# A nanobody interface on Hypoxic response protein 1

The surface that this nanobody covers on Hypoxic response protein 1, from Planctomycetota, spans several strands, their neighbouring loops and one face of a helix. It has a largely nonpolar centre and a rim of charged side chains. All structures and effects described here come from computation, and none has been measured experimentally.

Target sequence: MSLVRDVLAGKGRNVATVPLGANALDAVQVMHDRRIGAVVVMDGEEIAGIFTERDVMNRIVFEGRDAADTPIRDVMTDKVAFVVPHTSLETCRTIMTRHKLRHLPVIEAGKLVGIISAGDILARELKDSEETIRYLHEYMHGGV

Starting nanobody: EVQLVESGGGLVQAGGSLRLSCVASGIPFIRLRMAWYRQPPGNERDWVATIKYSRTDYADSVKGRFTVSRDNAKNTLYLQMNSLEPEDTATYYCWDSFDEIWGQGTLVTVSS

This is the structural model for those sequences.
């Protein structure tokens, strides 16, 4: 059973963040440069919220806002579900599906240590399935 | 679906202590913000305390006497109430910022 920590091991533990004083363009720049779909918004040591590609579409583009003139606090979401390294990927998928989320920040020992996406989970599960298929193929054809 | 279930209320003498619990049902995950509110008899619901990722905040009337905490592994929010006063008599409610729902409440009665 693959866990959140298995995804983080392959993806890395650097979490993209922006400060609460940033504007939306600052966050978009980070997402673009790192090829990621979400950033965590920090107020000092406190997590204030998350800002995602979905927020860009719904709260910047759809509402006709100028990203450079829009404070991140006005367009971020504080409806955030966190998981821990020992959370199963199945549980993550269920949380994401039930609550229509694509990103889950990860907390370990009271600290933000990562963020996983629906794409990250899919990639890991495909890898696991490919290994299972290869094992079964070797069992059936490898001769013992 | 998701329900918040408060417990731990009851009758206590002034100066006493109680610990309230609020358990979120369903799939366990950590919520960014949770809060306690209370509704004194015949009055509106008042904010009591909020717990965030790293900070807690309290209404002035309960500072120093009440402590909010949580156990993320058990999906449970706590309110430790010390030095209780008759004015603390109320139904106490849990609130969850993620689902934006209320619990059913637990009654606390503080007798003189």
């Amino acid at each position: 059973m693959s866990l959140v920590r298995d995804v983080l091991a392959g993806k890395g533990r650097n979490v993209a963040t922006v400060p609460l004083g940033a504007n939306a363009l600052d966050a978009v720049q980070v997402m673009h440069d790192r090829r990621i779909g979400a950033v965590v918004v920090m107020d000092g040591e406190e997590i204030a919220g998350i800002f995602t590609e979905r927020d860009v579409m719904n709260r910047i583009v759809f509402e006709g806002r100028d990203a450079a003139d829009t404070p991140i606090r006005d367009v971020m979401t504080d409806k955030v579900a966190f998981v821990v390294p020992h959370t199963s990927l199945e549980t993550c998928r269920t949380i994401m599906t039930r609550h229509k989320l694509r990103h889950l920040p990860v907390i370990e020992a009271g600290k933000l240590v990562g963020i996983i996406s629906a794409g990250d989970i899919l990639a890991r599960e495909l890898k696991d399935s490919e290994e299972t298929i290869r094992y079964l193929h070797e069992y059936m054809h490898g001769g013992v | 679906e998701v329900q918040l279930v408060e417990s731990g209320g009851g009758l206590v003498q002034a100066g006493g202590s109680l610990r309230l619990s609020c358990v979120a049902s369903g799939i366990p995950f950590i919520r960014l913000r949770m809060a306690w509110y209370r509704q004194p008899p015949g009055n509106e619901r008042d904010w009591v305390a909020t717990i965030k990722y790293s900070r807690t905040d309290y209404a002035d009337s309960v500072k120093g006497r009440f402590t909010v905490s949580r156990d993320n592994a058990k999906n449970t929010l706590y309110l430790q109430m010390n030095s209780l006063e008759p004015e603390d008599t109320a139904t106490y409610y849990c609130w969850d910022s993620f689902d934006e729902i209320w619990g059913q409440g637990t009654l606390v009665t503080v007798s003189s």

Residues are numbered sequentially along each chain, without an antibody numbering scheme. Every mutation is in the binder, and each trial is built on and compared with the template, the best design up to that point.

## CDR1 and CDR2 against the strands and helix

The first trial, F29→W + L32→V + R55→Q, has a predicted affinity far below the template's. In the template, binder F29 rests on target A81 and I95, binder L32 lies against target I47, D78, V80 and F82, and binder R55 forms a salt bridge with target D43. The mutations enlarge the ring, shorten the aliphatic side chain and remove the charge. No reliable pose emerges, and the loss cannot be assigned to any one of them.

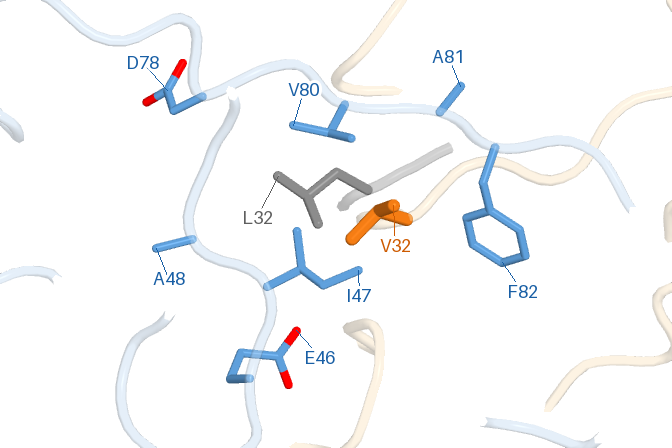
L32→V near target I47, D78, V80 and F82, with the old side chain in gray, the new one in orange and target residues in blue. Each close-up shows one of several predicted models, with close polar atoms joined by dashes; the text goes by what most predictions agree on, which may be fewer bonds.

The modeled complex suggests that L32→N greatly loosens binding. Again the binder has no dependable placement. Asparagine is close to leucine in size but polar, and its amide probably finds too few hydrogen-bond partners among target I47, V80 and F82.

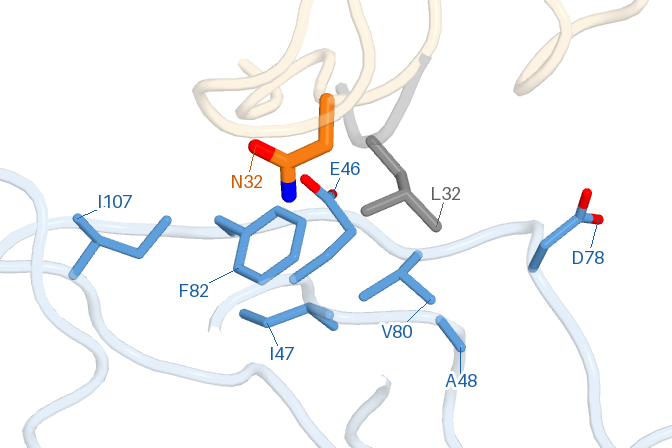
L32→N laid onto the template's pose, near target I47, V80 and F82.

In the Y53→F variant, predicted recognition of the target is better. The ring still lies against target E46, I47, I107, G110 and K111 and keeps its backbone hydrogen bond to E46. It gives up hydrogen bonds to the backbone of target G110 and L112, while binder L32 loses touch with target V80. The tyrosine's bonds may not have repaid the cost of taking its hydroxyl out of water. F53 enters the template.

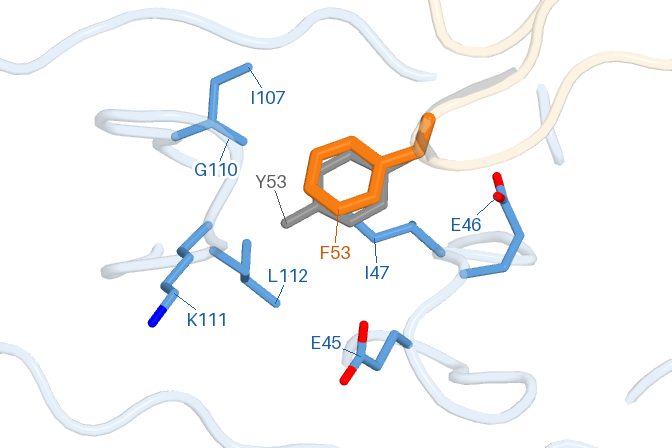
Y53→F beside target E46, I47, I107 and G110.

With F29→Y, predicted binding improves. The ring keeps target A81 and I95 but leaves target H99, which it touches in the current template. Binder L32 regains target V80 and adds a backbone hydrogen bond to it, and binder F53 trades packing on target E46 for F82. The hydroxyl has no evident partner, so the gain may come from a better seating of the loops. Y29 is carried forward.

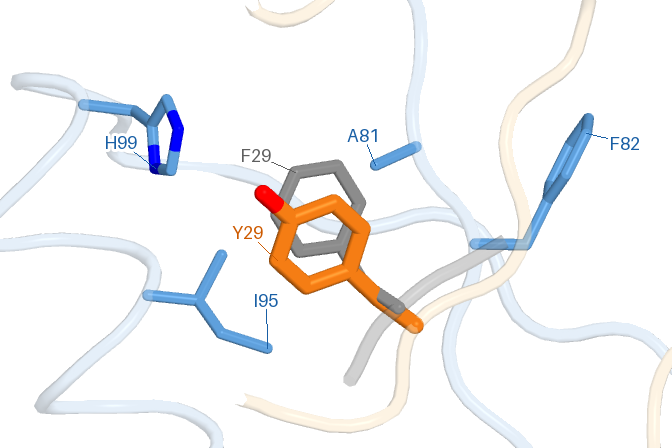
F29→Y beside target A81, I95 and H99.

## Around target D78 and V80

The predicted affinity of the S97→K variant comes out behind the template's. The serine, in CDR3, only grazes target D78 and K79, whereas lysine lies against both and forms a salt bridge with D78. The new bridge may be offset by crowded positive charge, since target K79 is adjacent and binder R33 already pairs with D78.

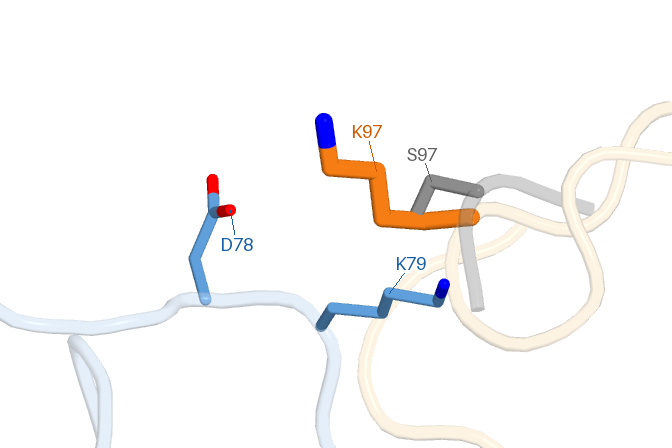
S97→K beside target D78 and K79.

The model suggests that L32→I leaves affinity much lower than before. Isoleucine keeps target I47, V80 and F82 and the backbone bond to V80, but no longer reaches D78. Binder I30 also loses target I107, and new contacts of binder P28 with target T91 and binder F53 with target E46 do not compensate. Branching next to the backbone seems to fit this site poorly.

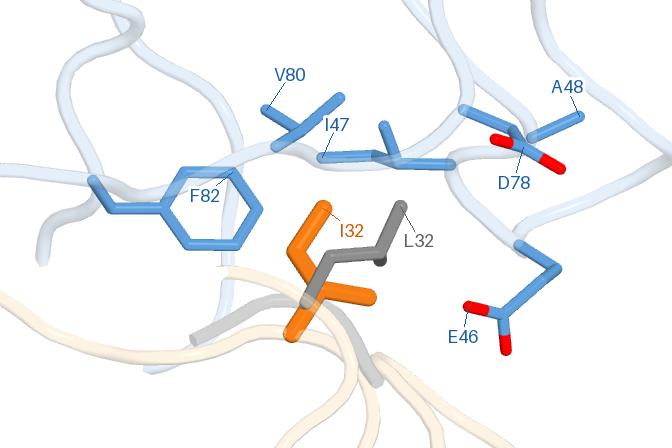
L32→I among target I47, D78, V80 and F82.

For L32→V + F53→D + S97→Q, predicted affinity is sharply diminished. Valine retains target V80 and F82 but loses I47 and D78. Aspartate gains a hydrogen bond to the backbone of target I47, but gives up the ring's nonpolar contacts and puts a negative charge beside target E46. Glutamine rests on target K79. Lost packing and charge repulsion are both plausible causes, and the trial does not separate them.

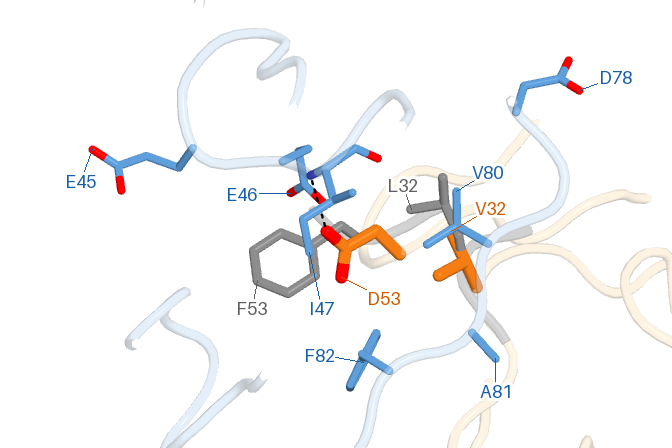
F53→D and L32→V near target E46, I47, V80 and F82.

The modeled complex suggests that L32→M makes little difference to binding. Methionine preserves all of leucine's contacts, including target D78, and also touches target A48. Together with the asparagine and isoleucine results, this points to a need for a nonpolar side chain with enough reach and no branch near the backbone. The template keeps leucine.

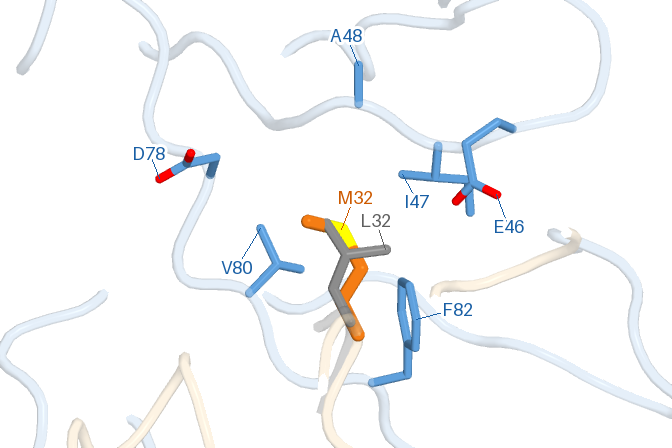
L32→M among target I47, A48, D78, V80 and F82.

## The CDR3 patch and the E46 edge

In the S54→K + F98→H + E100→Y variant, predicted recognition is far poorer. In the template, binder S54 hydrogen-bonds to target E46, binder F98 lies on target K79, V80, A81, H99 and L101, and binder E100 pairs with target K79. The variant replaces the small hydroxyl side chain, makes the ring more polar and removes the salt bridge's acid. It yields no trustworthy pose, and any of the mutations could contribute.

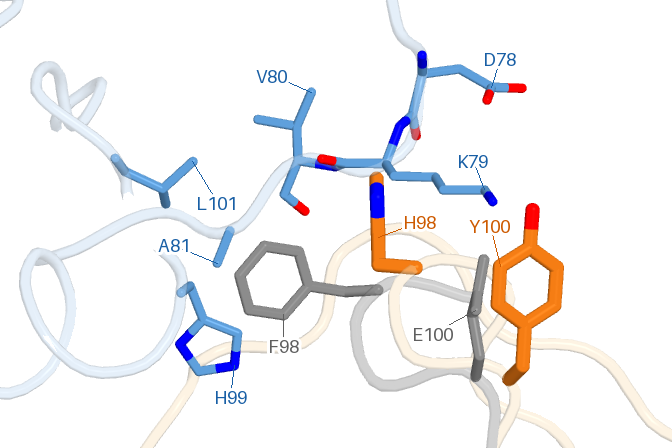
F98→H and E100→Y laid onto the template's pose, near target K79, V80, A81, H99 and L101.

With S54→H, predicted binding holds about steady. Histidine keeps the backbone hydrogen bond to target E46, loses the side-chain one and leans on target E45, while binder K52 slips off E46. The serine hydroxyl thus appears replaceable, although serine stays in the template.

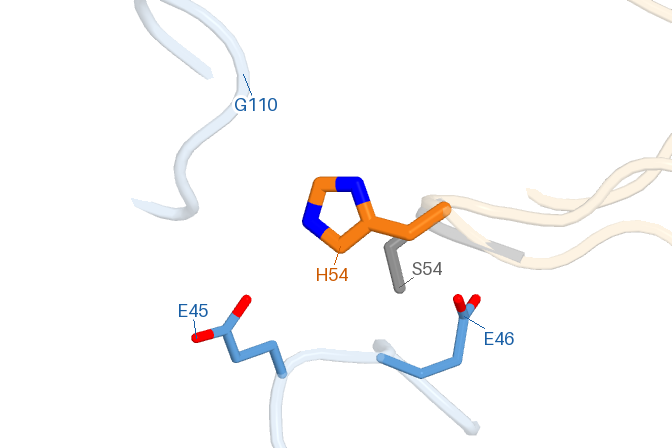
S54→H beside target E45 and E46.

The predicted affinity of the F98→E variant falls far behind the template's. No reliable complex is obtained. Although target K79 and H99 are nearby, a carboxylate is probably a poor substitute for a ring covering target V80, A81 and L101.

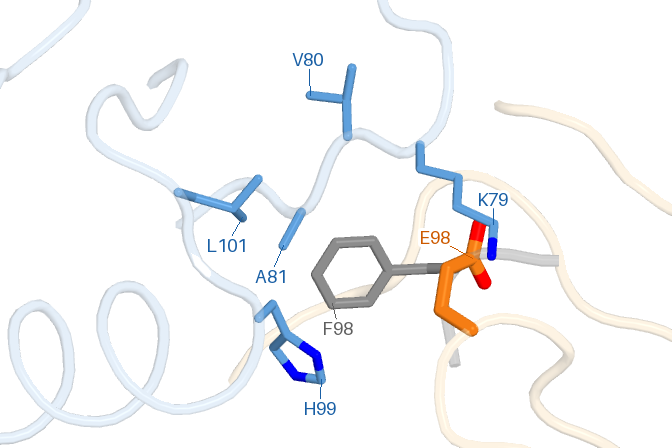
F98→E near target K79, V80, A81, H99 and L101.

## The CDR1 loop and its neighbours

The model suggests that Y29→F + I30→V + F53→P leaves affinity lower than before. F29 regains target H99, and V30 keeps isoleucine's contacts with target F82 and I107. Proline retains only target F82, losing the ring's other contacts and the backbone bond to E46. Backbone bonds from binder S54 to target E46 and binder L32 to target V80 also disappear. Proline is a reasonable suspect, but the trial also undoes the favorable F29→Y, so the cause is uncertain.

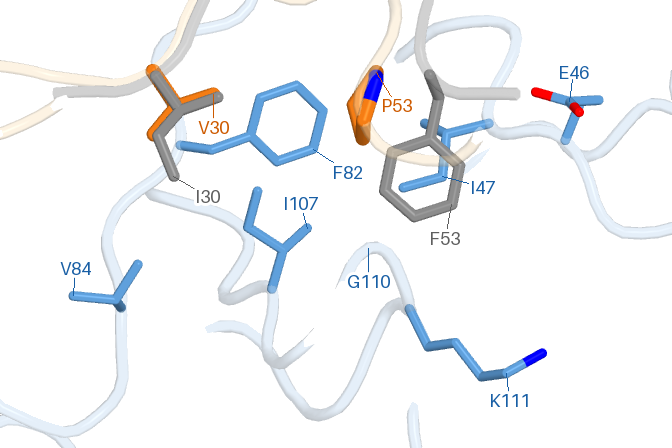
F53→P and I30→V near target E46, I47, F82 and I107.

For Y29→W, predicted affinity is greatly diminished. Tryptophan touches the same target residues, A81 and I95, but binder L32 loses target D78 and binder D99 loses its hydrogen bond to target H99. The larger ring may displace its neighbours, though these modest changes do not fully explain so large a drop.

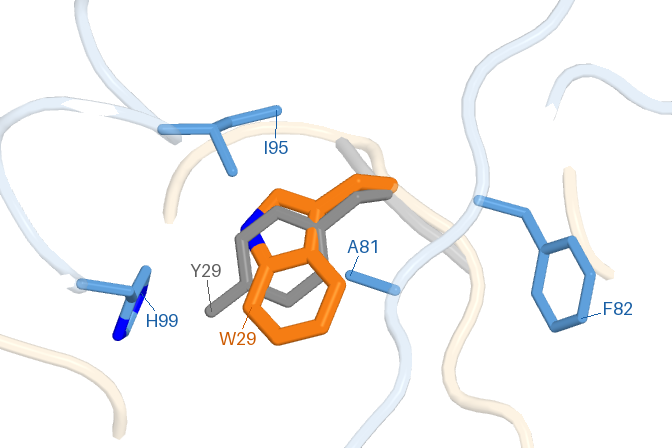
Y29→W beside target A81, I95 and H99.

The modeled complex suggests that R33→F + S54→T + S97→K tightens binding. F33 gives up arginine's salt bridge and scarcely meets target D78, while K97 forms a bridge to that aspartate. T54 keeps serine's hydrogen bonds to target E46. Binder K52 moves from target E46 to A48 and D78, hydrogen-bonding to the A48 backbone, and binder F53 loses target G110 and its backbone bond to E46. Since S97→K alone is unfavorable, removing R33 may make room for the lysines at D78, but no variant isolates this effect. All three mutations join the template.

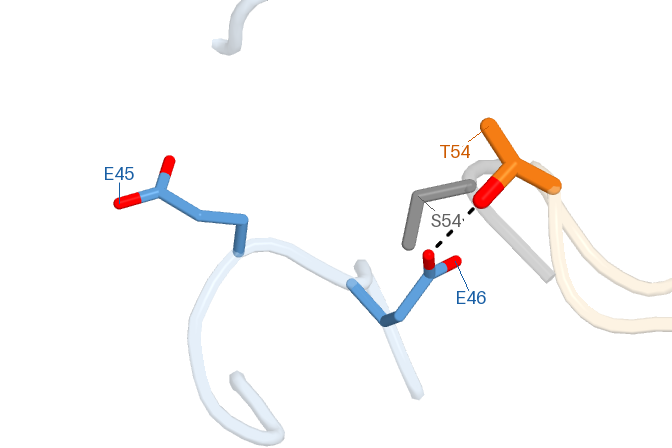
S54→T beside target E45 and E46.

In the I27→L variant, predicted recognition is essentially intact. The side chain shifts along the target helix, from T94 and I95 to T91 and T94. One nonpolar contact apparently substitutes for another, and the template keeps isoleucine.

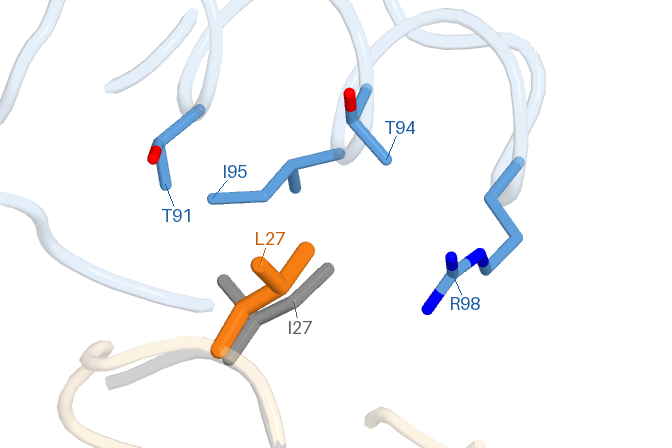
I27→L beside target T91, T94, I95 and R98.

## What the target asks of a binder

The best design carries F29→Y + R33→F + Y53→F + S54→T + S97→K. Its interface is modeled with confidence, and it is predicted to bind far better than the starting nanobody.

Final nanobody: EVQLVESGGGLVQAGGSLRLSCVASGIPYIRLFMAWYRQPPGNERDWVATIKFTRTDYADSVKGRFTVSRDNAKNTLYLQMNSLEPEDTATYYCWDKFDEIWGQGTLVTVSS

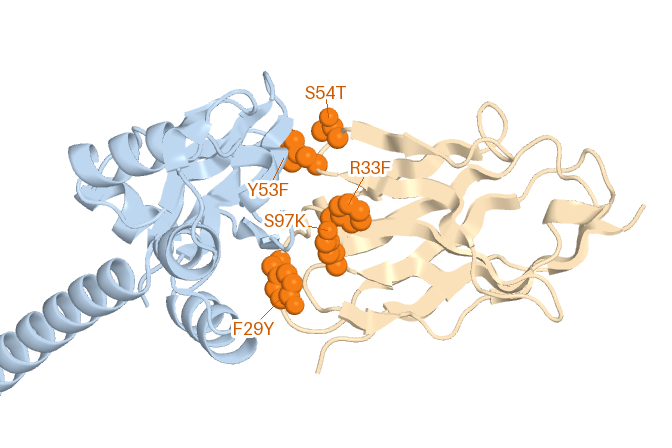
The whole final complex, with the target in pale blue, the binder in pale orange and side chains that differ from the start as orange spheres.

The predictions favor nonpolar side chains over the centre of the site: leucine or methionine at binder 32 against target I47, V80 and F82, phenylalanine at binder 53 beside target I47, and phenylalanine at binder 98 over target V80, A81 and L101. At binder 29, against target A81 and I95, they prefer tyrosine to phenylalanine. The best design also keeps backbone hydrogen bonds from binder 30 and 32 to target F82 and V80.

Around the rim, that design pairs binder R55 with target D43, binder K52 and K97 with target D78, and binder E100 with target K79, although K97 is favored only together with F33 and T54. Binder 54 accepts serine or histidine, and threonine in that combination, while binder 27 accepts isoleucine or leucine.

The predictions argue against asparagine or isoleucine at binder 32, tryptophan at 29, glutamate at 98, and lysine at 97 on its own. Valine at 32 and aspartate or proline at 53 also look unfavorable, though they appear only alongside other mutations.